The target is an ABM domain-containing protein from Pleosporales.

Target sequence: MPSKPGAIVTVLYRRTSDLTFNAAYYLSTHIPLFTEKWTPHGLLGATLCEATADSEFAYTVVTEWKDAEGFSTAMKDEQESKIIMNDVPNFTSGAPIFVVGKILSKNTAEKI

Starting minibinder sequence: NVEEILRKLSAEELVSLADRFFDRVEEEEKKGGGSSSSPAYRFLRKTFRRIKSSKLSDEEFREELRQLLQFIAFFNGDELKRFLLQ

Co-folded model of the target and the binder:
């Protein structure tokens, strides 16, 4: 039975005039890299979006986790975190912003 | 916690904290006998310099520094957090 997510960690890349972001590299290399390291800690999925042009953020990544504790544990693994963080400059010029959220409620249109 | 501490710091305090952090990283790299620094730390140093040279308002400048330091604290484990809390 697939786990229901208990947390969402949102990764944001601020839109600046000098931002570069290589989405092809992100999809082909960065996602497999962090998926390998983070799945044992409860990562359930990741969705990369190109934000609309009027957004303060150019790209967003929504990651789903079994719980927030899994993400916290993943960050405390300094060797794995260093590997993942060292890959960031290979696809972007902007430092990511992390927003960690515990899911309080999820409502779907099907419930209506 | 680190997020609360960073939120309360002034722009001058955030600059001083970032300067000390990157000075410490540079010193540790020299002690390791290595001529190379991690790509992540080089990237973060470049970001810090770009923020310092930017033409942001005082509030935008402070918030950019706060976000950079929060990212550093998030990704660099317990030792970085202890350093930022001293």
């Amino acid at each position: 039975m697939p786990s229901k997510p208990g947390a969402i960690v949102t990764v944001l890349y601020r839109r600046t005039s000098d931002l570069t972001f290589n989405a092809a590299y992100y999809l082909s290399t960065h996602i497999p890299l962090f998926t390998e390291k983070w799945t044992p800690h409860g990562l359930l999925g990741a969705t990369l979006c190109e934000a609309t042009a009027d957004s303060e953020f150019a790209y967003t990544v929504v990651t789903e986790w079994k719980d927030a504790e899994g993400f916290s544990t993943a960050m405390k693994d300094e060797q794995e975190s260093k590997i993942i963080m060292n890959d960031v400059p290979n696809f972007t010029s902007g430092a990511p912003i992390f927003v960690v959220g515990k899911i309080l409620s999820k409502n779907t249109a099907e419930k209506i | 916690n680190v997020e609360e501490i960073l939120r309360k710091l002034s722009a001058e305090e955030l600059v001083s904290l970032a300067d000390r952090f990157f000075d410490r990283v540079e010193e540790e790299e020299k002690k390791g006998g290595g001529s190379s620094s991690s790509p992540a730390y080089r990237f973060l140093r470049k970001t810090f310099r770009r923020i310092k040279s930017s033409k942001l308002s005082d509030e935008e400048f402070r918030e950019e520094l706060r976000q950079l330091l929060q990212f550093i604290a998030f990704f660099n484990g317990d030792e970085l957090k202890r350093f930022l809390l001293q």

Every structure and every effect on binding described here is a computational prediction, not a laboratory measurement.

The first step puts valine in place of the binder's Leu17 and aspartate in place of both Ser36 and Asn76, and is predicted to be neutral for binding. Positions 17 and 36 make no lasting contact with the target. Asn76, in a loop, only grazes the target's Glu78 and Met85, and the aspartate brings a like charge near Glu78 at no evident net cost. The starting design remains the baseline.

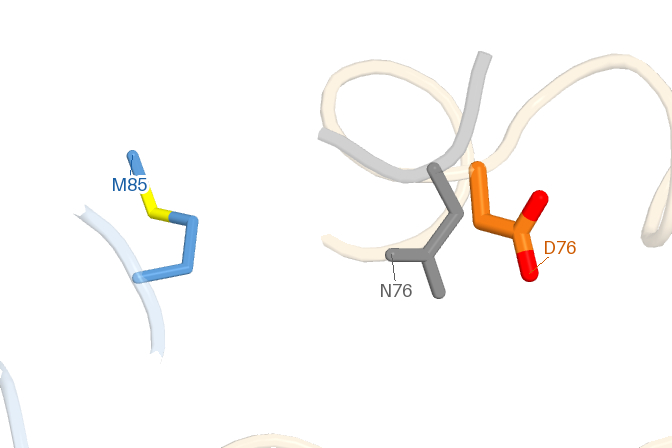
Aspartate in place of Asn76 near the target's Met85, with the old side chain gray, the new one orange and the target blue. Only one of the repeated predictions is pictured each time, with dashes for its possible hydrogen bonds; the discussion ignores those that don't recur across predictions.

With tyrosine in place of Thr47, isoleucine in place of Phe71 and tyrosine in place of Gly77, the binder should bind less avidly than the baseline. The binder's Phe71, on helix 4, lies against the target's Met85, Ala95, Pro96 and Phe98, while the other two positions make only glancing contacts. The variant has no reliable docked structure and is dropped. Losing the ring on that hydrophobic patch may matter, but so may either bulky tyrosine.

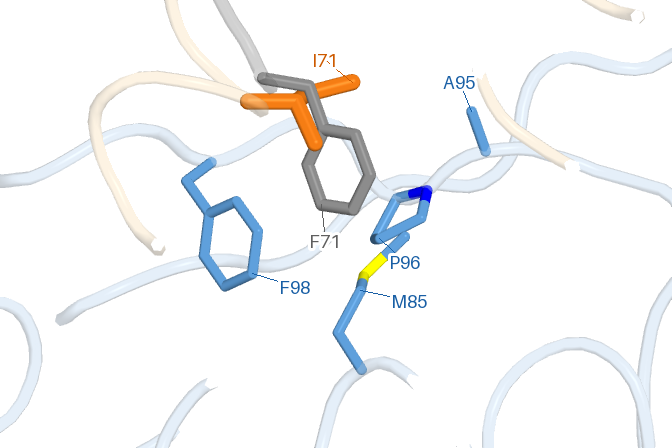
Isoleucine in place of the binder's Phe71, with the target's Met85, Ala95, Pro96 and Phe98.

Lysine in place of the binder's Phe43 lowers predicted affinity. From helix 3, the phenylalanine covers the target's Val88, Pro89, Ser93, Gly94 and Ala95, where a helix gives way to a loop. A flexible, charged side chain probably cannot replace a flat ring on this uncharged surface. The complex becomes uncertain, and Phe43 stays.

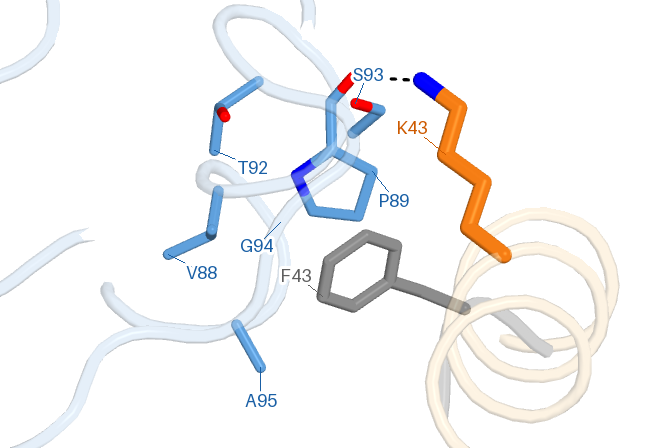
Lysine in place of Phe43, with the target's Val88, Pro89 and Thr92 to Ala95.

The computed outcome of leucine in place of the binder's Asp78 is no real change. The aspartate, on helix 5, forms a backbone hydrogen bond with the target's Glu78, whereas leucine merely brushes Lys76 and Glu78. Elsewhere, the binder's Leu44 comes to rest on the target's Met85, which may offset the lost bond. The baseline is unchanged.

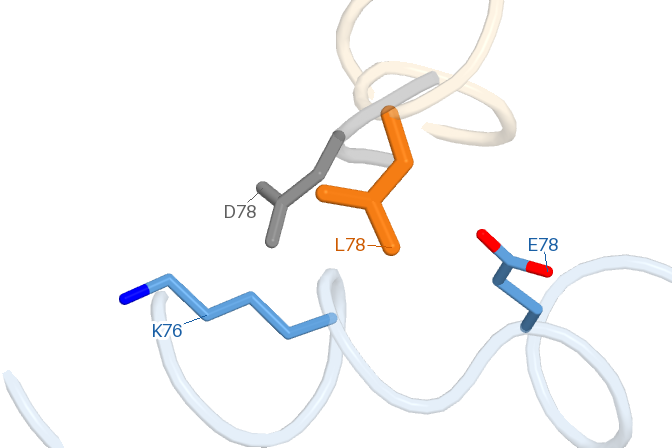
Leucine in place of Asp78, beside the target's Lys76 and Glu78.

With lysine in place of Pro39, threonine in place of Ala40 and tyrosine in place of Phe74, predicted affinity improves. On helix 3, the proline sat against the target's Asn86; the lysine lies along Pro89 and hydrogen-bonds to Asn90. Thr40 hydrogen-bonds to Asn86, as the alanine did through a backbone contact, but gives up packing against Met85. On helix 4, Tyr74 keeps the target's Phe98 and also reaches its Phe71 and Met75. The binder's Phe75 loses Phe98 and gains Lys82. Both the polar contacts and the wider aromatic packing could contribute, and all three mutations enter the baseline.

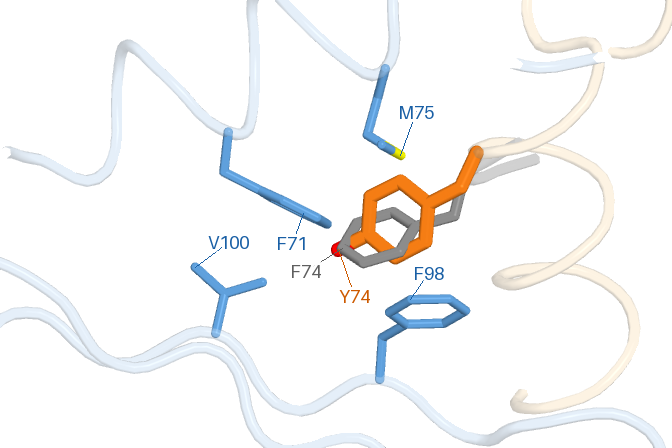
Tyrosine in place of Phe74, with the target's Phe71, Met75, Phe98 and Val100.

The predicted verdict on aspartate in place of the binder's Phe71 is strongly detrimental. The ring was nestled against the target's Met85, Pro96 and Phe98, and without it no credible complex emerges. A short carboxylate likely leaves this patch uncovered and finds nothing to balance its charge. Phe71 is retained.

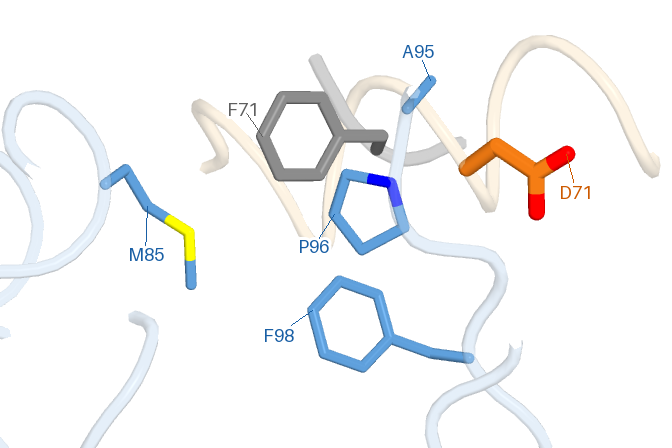
Aspartate in place of the binder's Phe71, facing the target's Met85, Ala95, Pro96 and Phe98.

Glutamate in place of the binder's Leu44 is predicted to be highly detrimental to binding. The leucine, on helix 3, has only a light contact with the target's Ala95, too little to explain why the variant cannot be docked reliably. It may support the binder's own fold, or sit too enclosed to accept a charge. The mutation is discarded.

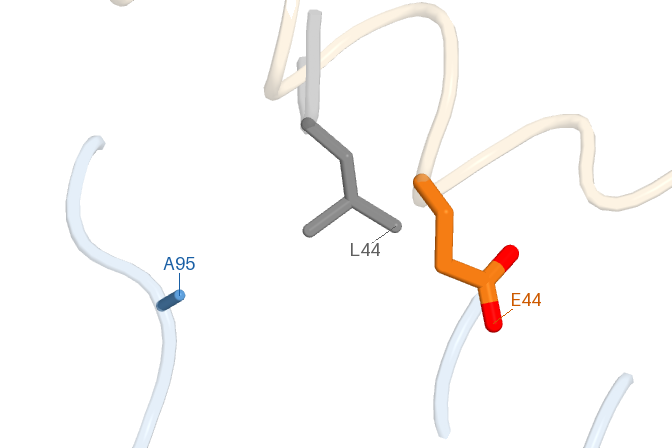
Glutamate in place of Leu44, near the target's Ala95.

A binder with lysine in place of Glu64 should hold the target less tightly than the baseline. The glutamate, on helix 4, forms a salt bridge with Arg14 on a target strand. Lysine still lies against the arginine but sets one positive charge beside another, which plausibly explains the loss. Glu64 stays.

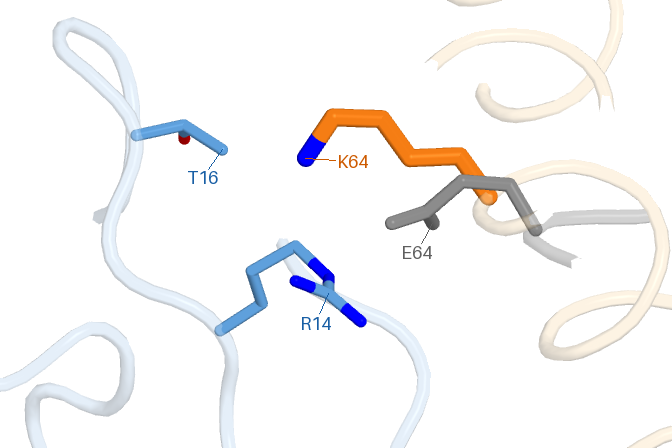
Lysine in place of Glu64, with the target's Arg14 and Thr16.

Isoleucine in place of the binder's Phe75 reduces modelled affinity. The phenylalanine, on helix 4, leans on Lys82 and Met85 of a target helix, and isoleucine keeps only Met85. The binder's Tyr74 also loses the target's Phe71, although the binder's own Phe71 gains Ala95. A side chain branched so close to the backbone may reach across this site poorly. The mutation is not kept.

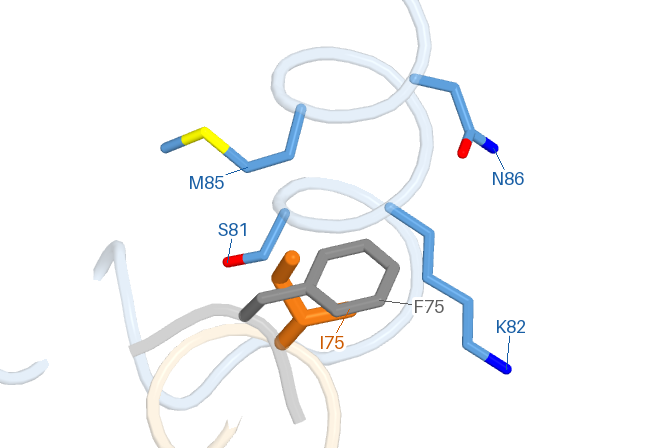
Isoleucine in place of Phe75, with the target's Ser81, Lys82, Met85 and Asn86.

The expected result of glutamate in place of the same Phe75 is an improvement. It gives up the target's Lys82 but rests against Met85 and Asn86, hydrogen-bonding to the latter. The binder's Ser37 now hydrogen-bonds to Lys82, and Tyr74 adds Met85 and a backbone hydrogen bond with Ser81, while the binder's Phe71 loses Phe98. Position 75 apparently needs no ring if its side chain can reach along the target helix. Glu75 joins the baseline.

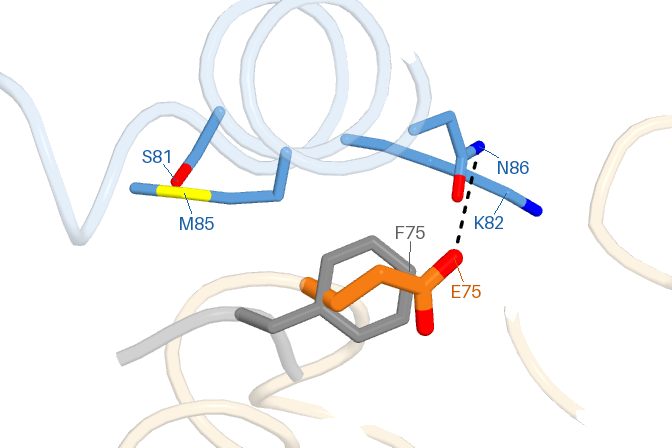
Glutamate in place of Phe75, with the target's Ser81, Lys82, Met85 and Asn86.

With asparagine in place of the binder's Thr40, predicted affinity falls sharply. Threonine hydrogen-bonds to the target's Asn86, and although asparagine could do so in principle, the variant finds no dependable binding position. Since alanine also fits here, the site may simply require a small residue. Thr40 is kept.

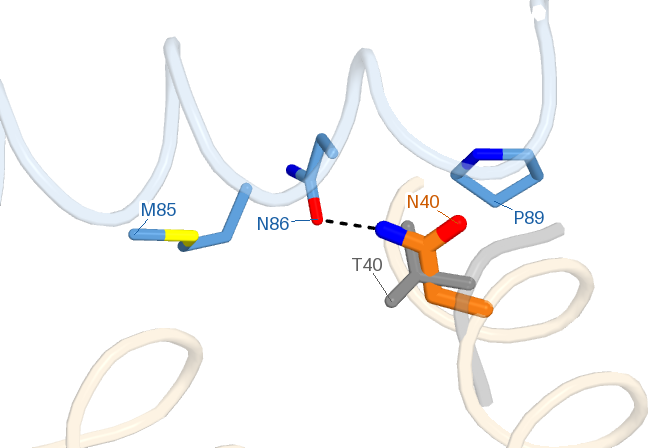
Asparagine in place of Thr40, with the target's Met85, Asn86 and Pro89.

For leucine in place of Phe43, threonine in place of Arg50 and tryptophan in place of Tyr74, the computed verdict is severely detrimental. These mutations shrink the side chain covering the target's Val88, Pro89 and adjoining loop, remove a salt bridge to its Asp18, and enlarge a ring already surrounded by its Phe71, Met75, Met85 and Phe98. With no trustworthy complex, their effects cannot be separated. None is carried forward.

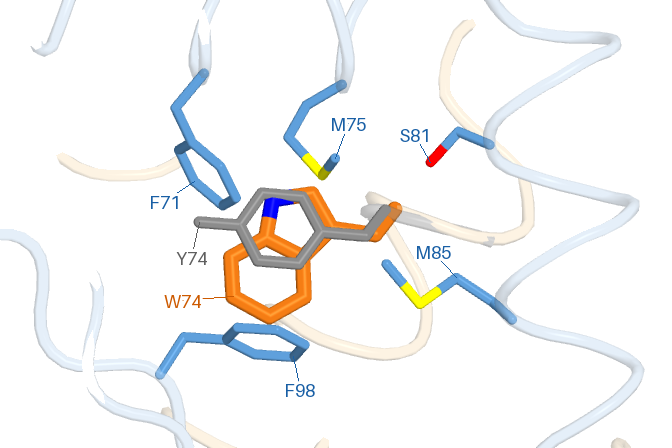
Tryptophan in place of Tyr74, laid onto the earlier design's pose, with the target's Phe71, Met75, Ser81, Met85 and Phe98.

Together, serine in place of the binder's Phe71, tryptophan in place of Tyr74 and aspartate in place of Glu75 are predicted to harm binding greatly. Serine removes the ring from the target's Met85, Val88 and Pro96, tryptophan may crowd its site, and aspartate may be too short to reach Asn86. The placement is again uncertain, so no single cause can be assigned, and the baseline stands.

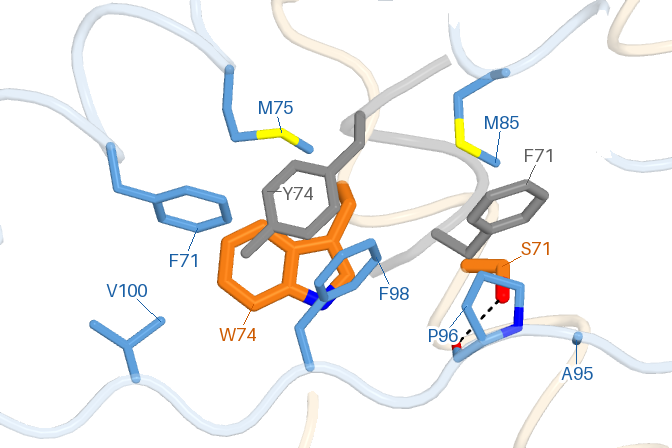
Tryptophan in place of Tyr74 and serine in place of the binder's Phe71, with target residues including Met75, Met85, Pro96 and Phe98.

With asparagine in place of Thr47, the binder should bind more avidly than the baseline. The threonine, on helix 3, scarcely reaches the target's Ala95. Asparagine hydrogen-bonds to the backbone of Ser93 and Ala95 and fits against Gly94 and Ala95. An amide suits a loop whose small residues leave the backbone accessible, which likely explains the gain. The binder's Arg50 also settles against the target's Thr16, while Ser37 loses its bonds to Lys82 and Asn86. Asn47 is adopted.

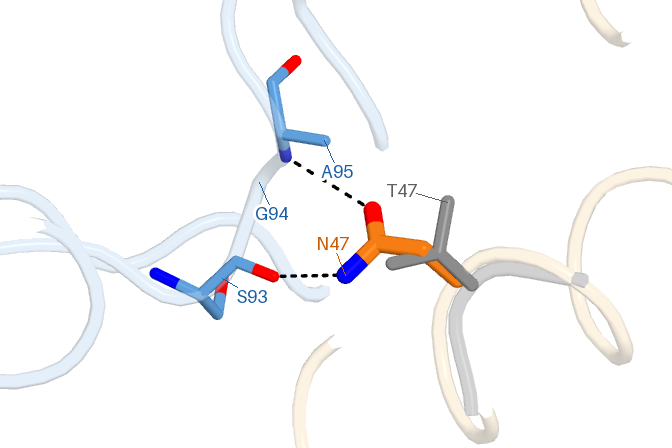
Asparagine in place of Thr47, beside the target's Ser93, Gly94 and Ala95.

Putting serine in place of Gln67, leucine in place of Glu75 and serine in place of Asp78 raises predicted affinity. Ser67 preserves the packing against the target's Ile97. Leu75 gives up the hydrogen bond to Asn86 but spans Lys82 and Met85, as phenylalanine once did. Ser78 keeps the backbone hydrogen bond with the target's Glu78, adds another, and removes a like-charge pairing. The binder's Ser37 regains Asn86, and Thr40 gains Pro89. Shedding negative charge near Glu78 may help, though no mutation is isolated. All three pass into the baseline.

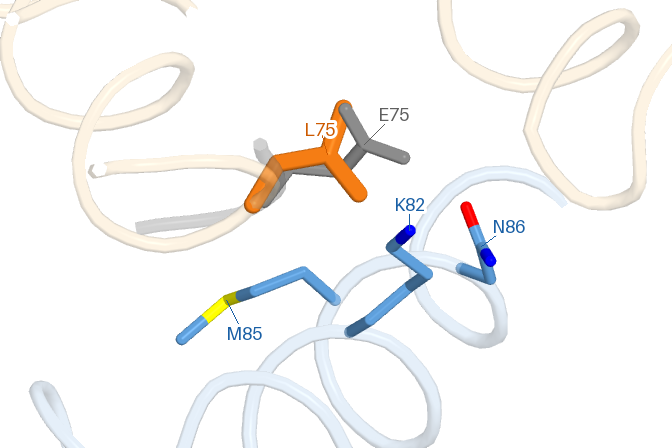
Leucine in place of Glu75, with the target's Lys82, Met85 and Asn86.

The modelled outcome of serine in place of Asn1, asparagine in place of Ser37 and glutamate in place of Arg50 is essentially no change. The binder's first residue makes no lasting target contact, and Asn37, in a loop, preserves the hydrogen bond to the target's Asn86. Glu50 loses Thr16 and brings a like charge near Asp18, perhaps offset by a new hydrogen bond from the binder's Ser36 to Lys82. The baseline stays as it is.

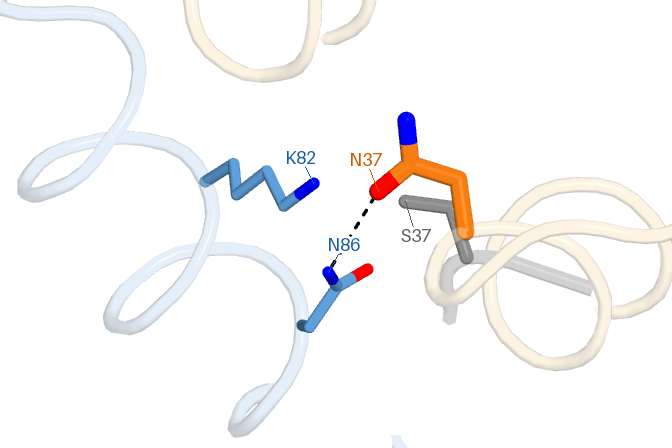
Asparagine in place of Ser37, with the target's Lys82 and Asn86.

With glutamine in place of Lys39, phenylalanine in place of Asn47 and leucine in place of the binder's Phe71, expected affinity is greatly reduced. Phenylalanine cannot reproduce the amide's bonds to the target loop, leucine offers less surface to Met85, Val88 and Pro96, and glutamine may not keep the contacts with Pro89 and Asn90. No convincing complex is found, so these remain possibilities, and the variant is set aside.

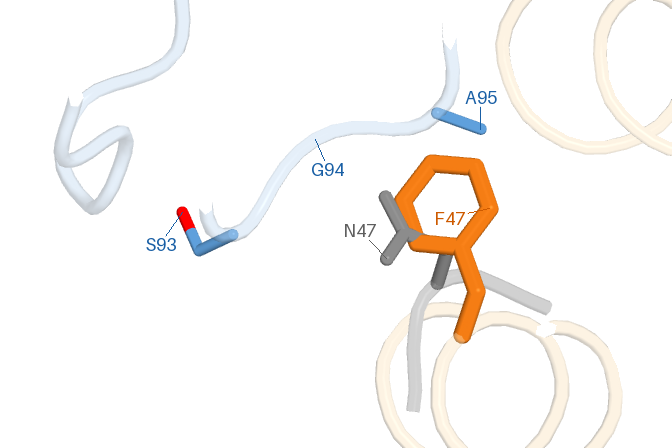
Phenylalanine in place of Asn47, beside the target's Ser93, Gly94 and Ala95.

The best design overall is the baseline carrying Lys39, Thr40, Asn47, Ser67, Tyr74, Leu75 and Ser78. It is predicted to bind far better than the starting design, with a confidently modelled interface.

Final sequence: NVEEILRKLSAEELVSLADRFFDRVEEEEKKGGGSSSSKTYRFLRKNFRRIKSSKLSDEEFREELRSLLQFIAYLNGSELKRFLLQ

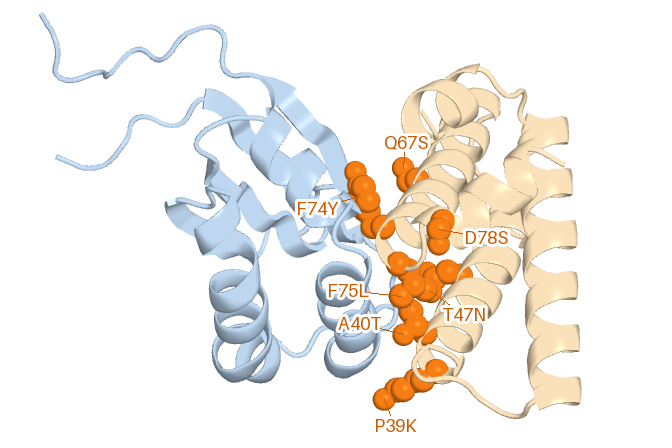
The whole final complex, with the target pale blue, the binder pale orange and the side chains that differ from the start as orange spheres.

The predictions favor a binder with an aromatic core on helices 3 and 4: Phe43 over the target's Val88, Pro89 and adjoining loop, Phe71 against Met85, Val88 and Pro96, and Tyr74 among the target's Phe71, Met75, Met85 and Phe98. Around this core they favor asparagine at binder position 47 for the loop backbone, an acid at 64 for Arg14, and a small residue at 40 beside Asn86. Position 75 accommodates glutamate or leucine along the target helix. Lys39, Ser67 and Ser78 are supported only as parts of combined mutations.

The predictions disfavor lysine at binder positions 43 and 64, acids at 44 and 71, asparagine at 40 and isoleucine at 75. Every variant lacking the binder's Phe43 or Phe71 is computed to bind worse, as is every variant with tryptophan at 74 or an aromatic residue at 47, although those last two substitutions are never tested alone.